# Designing a nanobody against the HicA toxin

The target was the HicA toxin, an mRNase from Asinivirinae.

Target sequence, possibly one domain of the protein: MRQYTQRGFIRIVKNNGFQYNRHNGDHAIYVNDKGRHISIPRNLECVIARRLIKENNLVTDIKKKKK

Starting nanobody, numbered sequentially along the chain: EVQLVESGGGLVQPGGSLRLSCAASGRTSSIFTMAWFRQAPGQEREFVAGIFVGSGKTLYADSVRGRFTNSRDNSKNTLYLQMNSLRAEDTAVYYCAATSSVTSGDAFEPKYLAYWGQGTLVTVSS

Backbone model:
Amino acid sequence: MRQYTQRGFIRIVKNNGFQYNRHNGDHAIYVNDKGRHISIPRNLECVIARRLIKENNLVTDIKKKKK
Amino acid sequence: EVQLVESGGGLVQPGGSLRLSCAASGRTSSIFTMAWFRQAPGQEREFVAGIFVGSGKTLYADSVRGRFTNSRDNSKNTLYLQMNSLRAEDTAVYYCAATSSVTSGDAFEPKYLAYWGQGTLVTVSS
């Protein structure tokens, strides 16, 4: 089962066209230019991360590093 | 715990202009979106314009694009709607709404917006 940190998940959502909007408590809120938002808790549980990936059709292939 | 109060509605001739205001108070630090909706008699409430508070990104319904401008004064927690080139079909009660109640999704879906104002009437008539 893949584990996600908040920092790693933020990278995933940014790669999917989301940008930082603001915090609400311990949640970082990211938004895109189509009017969607994602609220990312500081202590990101993997069940929440997988739900967010499915609900937002996030591409999670982050292994393609630049040389 | 967030209260929204609209103002600036009134009677205006076709081609005229109005500026609506929506003042937010209470736990305003929780607001990450604000939006304008409108409802004419016998019609469903429709999205007019929205803004993401942090980034300042704005979205508009096609029916108002180029005529209406959405802006926000962060120091006053106030959303403005500048309405130019008004038409009879713009006649409606205009509502201010704020902040989605869900962790992800369409930020401007009305059933997920947590806070709503009482509305301000705009009448465009010759």

All structures and binding effects described here are computed predictions, and none was observed in an experiment.

## Round 1: F52W and S55N

Both mutations fell in CDR2 of the binder. F52 had rested against the target's V31 and G35, and the backbone of S55 had hydrogen-bonded to the target's N21. Under F52W and S55N, the predicted affinity moved downward.

The variant could not be placed on the target with confidence, so there were no new contacts to read, and neither mutation could be singled out. The starting design remained the incumbent, the best design so far.

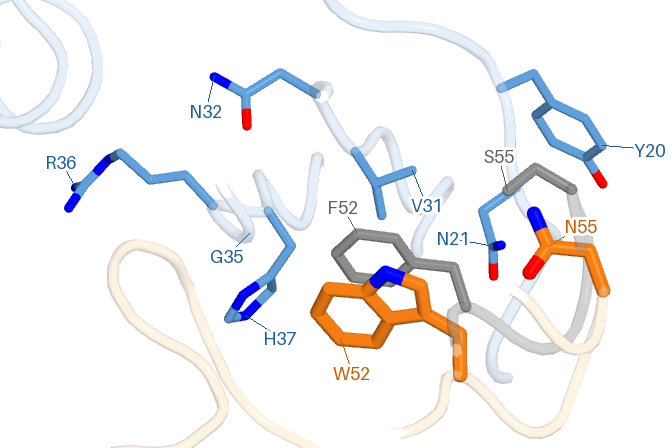
F52W and S55N near target residues Y20, N21, V31 and G35, with old side chains in gray, new ones in orange and the target's residues in blue. Throughout, dashed lines are the polar contacts of just the one model drawn; the text goes by what most predictions agree on, which may be fewer bonds.

## Round 2: F52M, G54H and S55Q

The binder's F52 had covered target V31 and G35, while its G54 and S55 had each made a backbone hydrogen bond to target N21. Relative to the incumbent, the triple mutant was predicted to bind worse.

No reliable binding geometry emerged. The variant traded a flat ring for a flexible chain and enlarged two small loop residues, and any of these changes might have disturbed CDR2. All three were dropped.

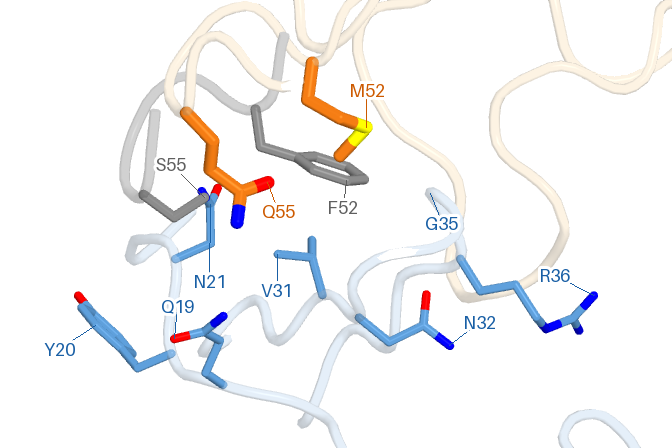
F52M and S55Q, with target residues Q19, Y20, N21, V31 and G35.

## Round 3: F52W and D106N

The binder's F52, which lay against target V31 and G35, was mutated together with D106, a CDR3 residue that had only grazed target G35, R36 and H37. On evaluation, this binder was predicted to bind more weakly than the incumbent.

Its position on the target was uncertain, and the pair was discarded. Rounds 1 and 3 shared F52W, but it had a partner each time, so its own effect could not be read from either.

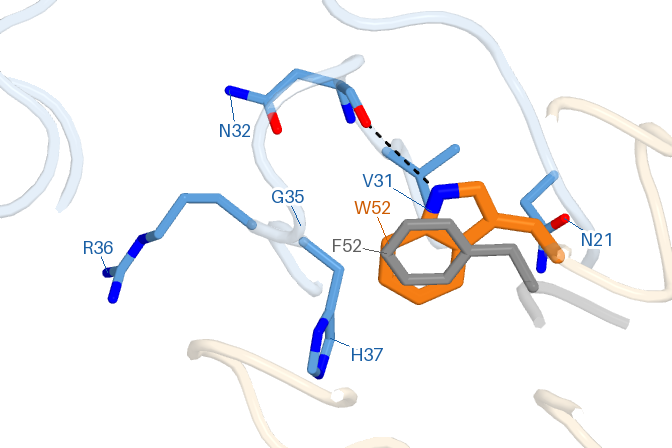
F52W, with target residues V31, N32, G35, R36 and H37.

## Round 4: D106N

Here D106N stood alone, removing a negative charge from the binder where it had brushed target G35, R36 and H37. The computed verdict was that binding worsened.

Again there was no trustworthy model of the complex. Aspartate may have offered some attraction to nearby target R36, although such faint contacts did not establish this. The incumbent was unchanged.

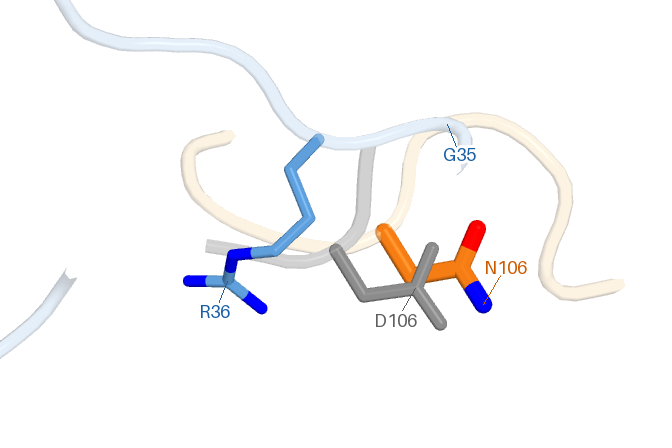
D106N beside target residues G35 and R36.

## Round 5: S104G

In the binder's CDR3, S104 had touched target I38 and hydrogen-bonded to target E55 and N56. With S104G, the modelled affinity fell.

The mutant had no well-defined placement. Glycine lacks a hydroxyl and makes a backbone more flexible, so lost hydrogen bonds or a looser CDR3 were plausible causes. Serine stayed.

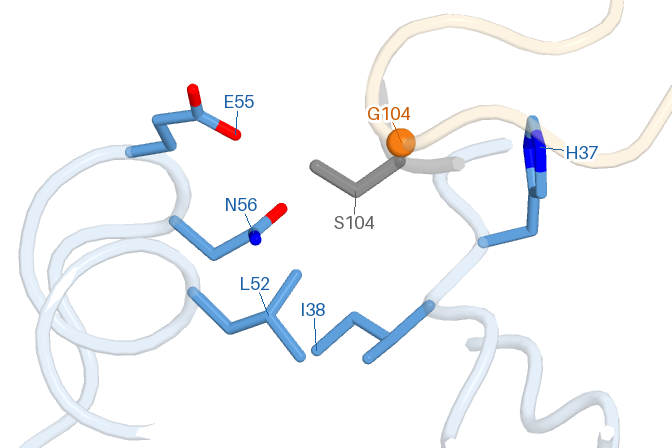
S104G, with target residues I38, E55 and N56.

## Round 6: K57L and D106N

The binder's K57, in CDR2, had hydrogen-bonded to target Q19 and leaned against Q19 and D33. Its D106 had been in marginal contact with target G35, R36 and H37. Compared with the incumbent, the double mutant was predicted to bind better.

L57 settled against target Q19, V31 and N32, while N106 only skimmed target K34 and G35. Elsewhere, the binder's S55 gained side-chain contact with target N21, and its L59 shifted from target G35 toward D33. The binder's V102 exchanged a backbone hydrogen bond to target H37 for packing, and its S29 lost one to target R22.

Since D106N alone had been unfavorable, the comparison with round 4 pointed to K57L. Leucine probably helped by covering the nonpolar side chain of target V31, at the price of one hydrogen bond. Both mutations entered the new incumbent.

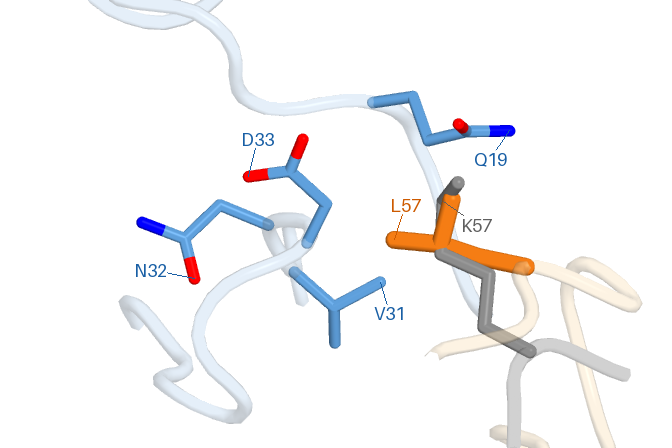
K57L, with target residues Q19, V31, N32 and D33.

## Round 7: G54T

The binder's G54 had made a backbone hydrogen bond to target N21. Once evaluated, G54T was expected to bind more weakly than the incumbent.

The calculation gave no dependable arrangement of the two proteins. Threonine branches close to the backbone and may have crowded this part of CDR2 or restricted its shape. The mutation was not kept.

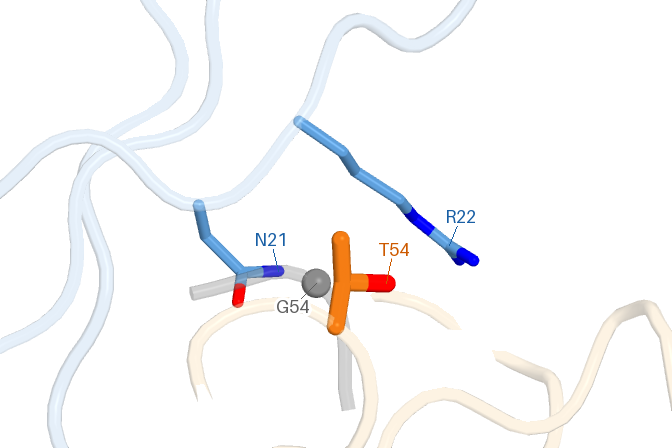
G54T beside target residues N21 and R22.

## Round 8: F52T

This mutation put a small polar residue in place of the binder's F52, whose ring had lain over target V31 and G35. The verdict for F52T was a predicted worsening of binding.

No convincing complex was obtained. Because glycine has no side chain, target G35 offers a stretch of backbone that a ring can lie against, and threonine was probably too small to cover both it and V31. F52 stayed.

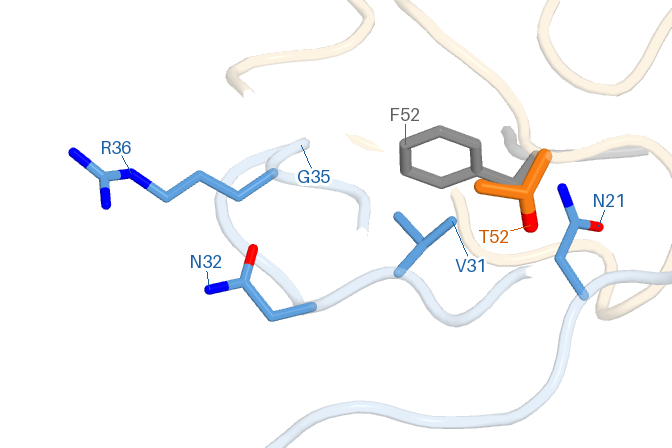
F52T, with target residues V31, N32, G35 and R36.

## Round 9: G54A

G54A added a methyl group to the binder residue whose backbone had hydrogen-bonded to target N21. Under this mutation, the predicted affinity hardly moved.

A54 touched target N21 and R22, but the hydrogen bond no longer appeared, and the two effects may have cancelled. Together with round 7, this suggested room for a methyl group and perhaps little more. The incumbent kept G54.

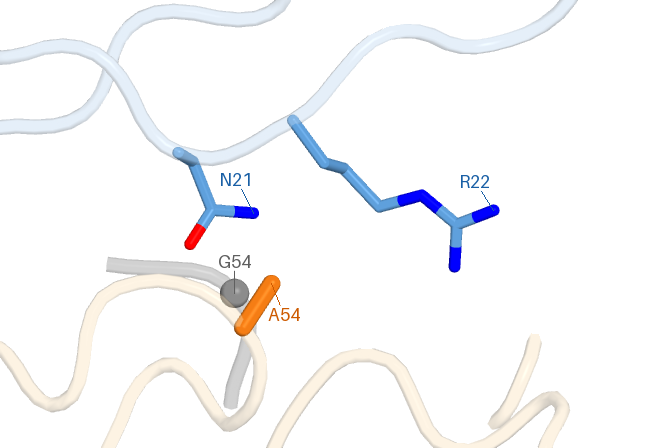
G54A beside target residues N21 and R22.

## Round 10: F52L and S55Y

The binder's F52 had contacted target V31 and G35. Its S55 by now nestled against target N21, with both backbone and side-chain hydrogen bonds. Relative to the incumbent, the variant with this pair was expected to bind far worse.

The variant found no credible docking position. Leucine may have covered less of the target than the ring did, and tyrosine may have been too bulky beside N21, but the two effects could not be separated. Both mutations were rejected.

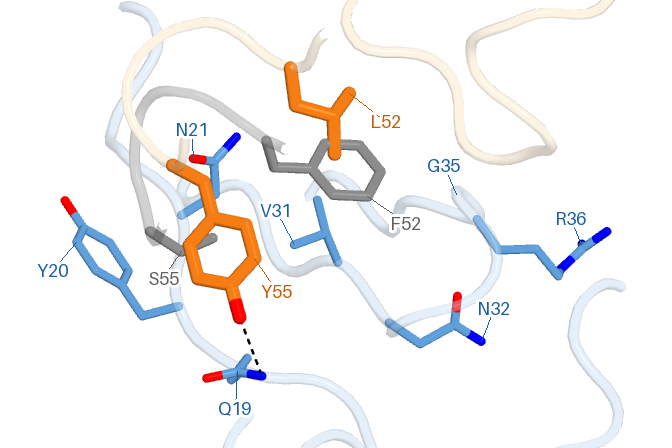
S55Y and F52L, with target residues Y20, N21, V31 and G35.

## Round 11: F52W

F52W was now made alone, on the binder carrying L57 and N106, where the phenyl ring had met target V31 and G35. On evaluation, this binder was predicted to bind more strongly than the incumbent.

W52 kept both contacts, reached target R36 and H37, and hydrogen-bonded to the backbone of target N32. The likely reason was that tryptophan offers both a broader flat surface and a ring NH that can donate a hydrogen bond.

The same mutation had been part of the variants predicted to be weaker in rounds 1 and 3. The round 3 variant differed from this one only in having K57, which suggested that W52 needed L57, its neighbor over target V31. F52W joined the incumbent.

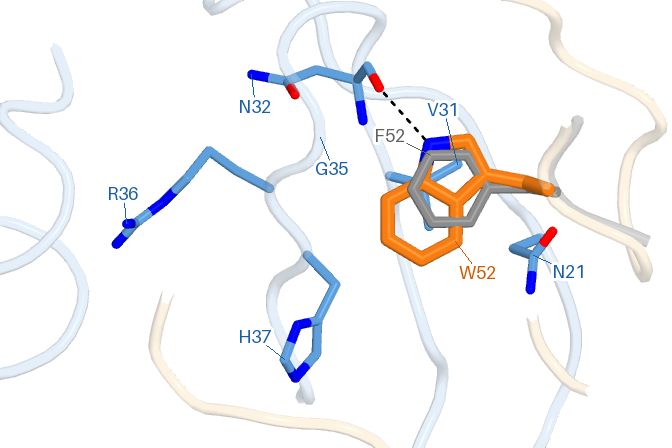
F52W, with target residues V31, N32, G35, R36 and H37.

## Round 12: S55D and F108L

The binder's S55 had hydrogen-bonded to and pressed against target N21, and its F108, in CDR3, had rested on target G35. By the computed verdict, binding worsened greatly.

The bound state could not be modelled with any assurance. Aspartate may have placed a charge where it was poorly solvated, or leucine may have supported CDR3 less well than the ring. Neither was carried forward.

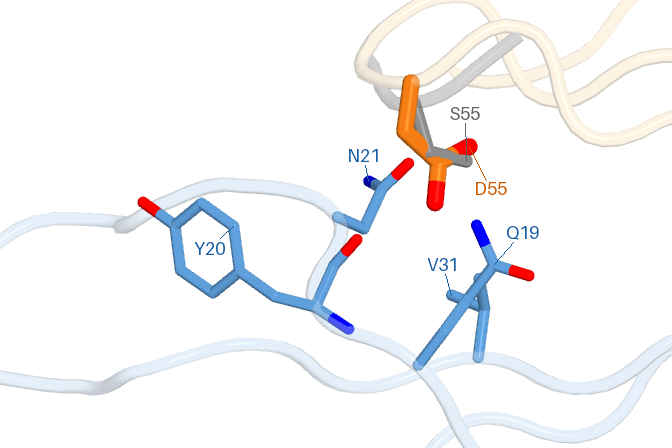
S55D near target residues Q19, Y20, N21 and V31, with the variant overlaid on the earlier design's pose.

## Round 13: F108L

F108L was next made by itself, replacing the binder's ring that had rested on target G35. Under this mutation, the computed affinity moved downward.

L108 touched target K34 as well as G35. The binder's F32 gained target H37 but lost R22, and its V102 lost target H37. These exchanges did not clearly explain the decline. It was smaller than in round 12, which implied that S55D had added a penalty of its own there. F108 was retained.

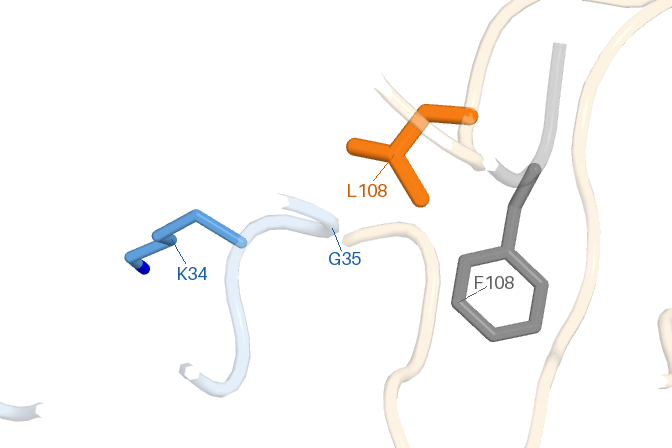
F108L beside target residues K34 and G35.

## Round 14: F32Y and L59V

The binder's F32, in CDR1, had lain against target R22 and I29, and its L59, in CDR2, against target D33 and K34. Relative to the incumbent, the double mutant was expected to bind about the same.

Y32 kept target R22 but lost I29, while V59 preserved both of leucine's contacts. These conservative changes seemed tolerated as a pair, although opposing effects could have cancelled. The incumbent stood.

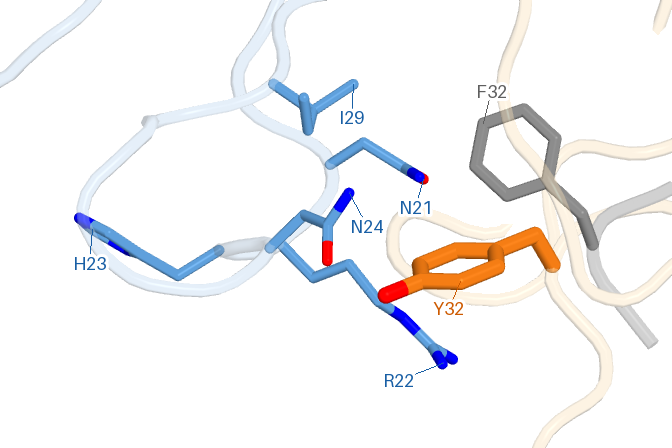
F32Y, with target residues N21, R22, N24 and I29.

## Round 15: S55N, T58L and L113Y

The binder's S55 had been packed against and hydrogen-bonded to target N21. T58, in CDR2, had scarcely reached target D33, and L113, in CDR3, had no consistent contact with the target. When evaluated, this binder was predicted to bind more strongly than the incumbent.

N55 touched target Y20 and N21, hydrogen-bonding to N21 and to the backbone of Y20. L58 and Y113 were no more engaged than the residues they replaced. The binder's F32 gained target H37, and its L59 and A107 gained packing with target G35. In exchange, the binder lost the hydrogen bond from G54 to target N21, along with the contacts of L59 with target K34 and of V102 with target H37.

The neutral amide of N55 plausibly suited the edge of the target strand, but no variant isolated it, and it had also appeared in the design predicted to be weaker in round 1. The gain therefore belonged to the three mutations together, and all passed into the incumbent.

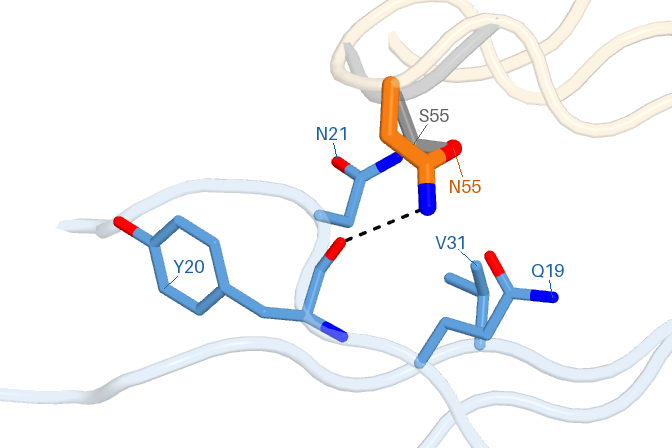
S55N, with target residues Q19, Y20, N21 and V31.

## Round 16: W52Y

The binder's W52 had spanned target V31, G35, R36 and H37 and hydrogen-bonded to the backbone of target N32. The predicted verdict for W52Y was that binding worsened.

Y52 still covered target V31 and G35 and formed hydrogen bonds to the backbone of G35 and R36, but it lost the packing with R36 and H37 and the bond to N32. The binder's F32 gained target V31, while its F108 lost target G35. The new hydrogen bonds apparently did not make up for the smaller ring, and W52 stayed.

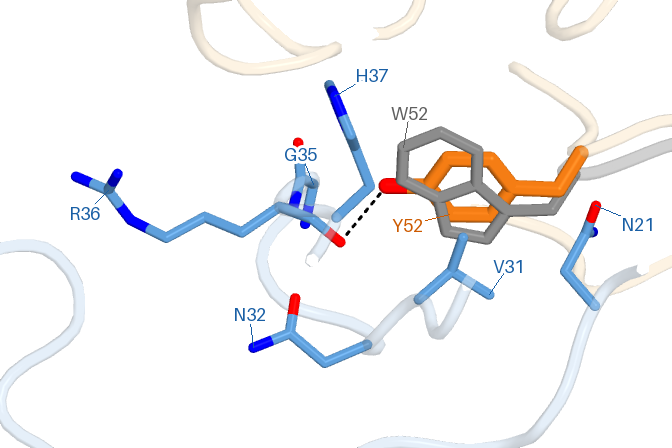
W52Y, with target residues V31, N32, G35, R36 and H37.

## Round 17: Y112F

In the incumbent's CDR3, Y112 had both lain against and hydrogen-bonded to target H37. Under Y112F, the predicted affinity moved upward.

F112 kept the ring contact without the hydrogen bond. The binder's F32 gained target V31, and its N106 now touched target G35 and hydrogen-bonded to the backbone of target K34. A hydroxyl must give up water to enter an interface, so its bond may have been worth little, and removing it may have let the loops settle. Y112F was kept.

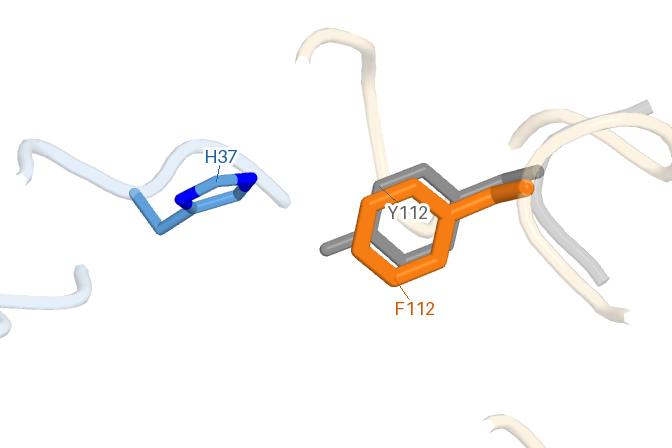
Y112F beside target residue H37.

## The best design and what the target wants

The round 17 incumbent was the best design overall, carrying F52W, S55N, K57L, T58L, D106N, Y112F and L113Y. It was predicted to bind far better than the starting nanobody, with moderate confidence in the modelled interface.

Final sequence: EVQLVESGGGLVQPGGSLRLSCAASGRTSSIFTMAWFRQAPGQEREFVAGIWVGNGLLLYADSVRGRFTNSRDNSKNTLYLQMNSLRAEDTAVYYCAATSSVTSGNAFEPKFYAYWGQGTLVTVSS

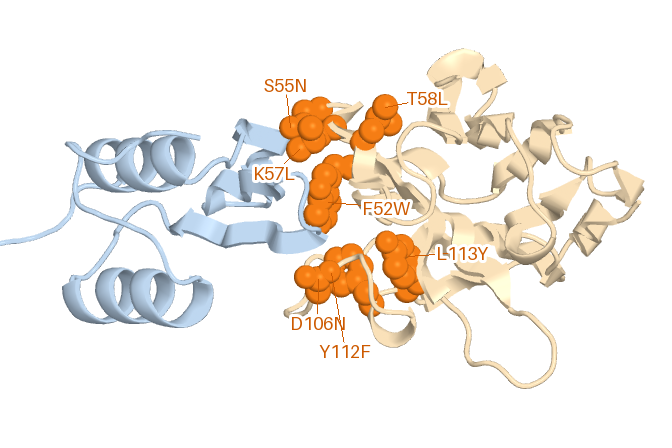
The whole final complex, with the target in pale blue, the binder in pale orange and the side chains that differ from the start as orange spheres.

The predictions favored a binder that covered the target's strands around V31, G35 and H37 with rings and nonpolar side chains. The clearest preferences were for tryptophan at binder position 52, supplying a broad surface and a hydrogen bond to the target's N32 backbone, and for leucine at 57, against target Q19, V31 and N32. Phenylalanine was preferred to leucine at binder position 108, over target K34 and G35, and to tyrosine at 112, against target H37. The binder's F32 and V102 covered target I29, and its L59 met target D33 and G35.

Polar contacts in the favored design went largely through backbone atoms. The neutral amides of the binder's N55 and N106 bonded to the backbone of target Y20 and K34, although neither was shown to help alone. The backbones of the binder's I31, T103 and A107 bonded to target R22, H37 and G35, respectively.

The predictions argued against smaller side chains at binder position 52, threonine at 54, aspartate at 55 and glycine at 104. Histidine at 54 and glutamine or tyrosine at 55 were suspect, but appeared only in combinations. Context mattered too, since W52 and N106 were favored only in designs that also carried L57.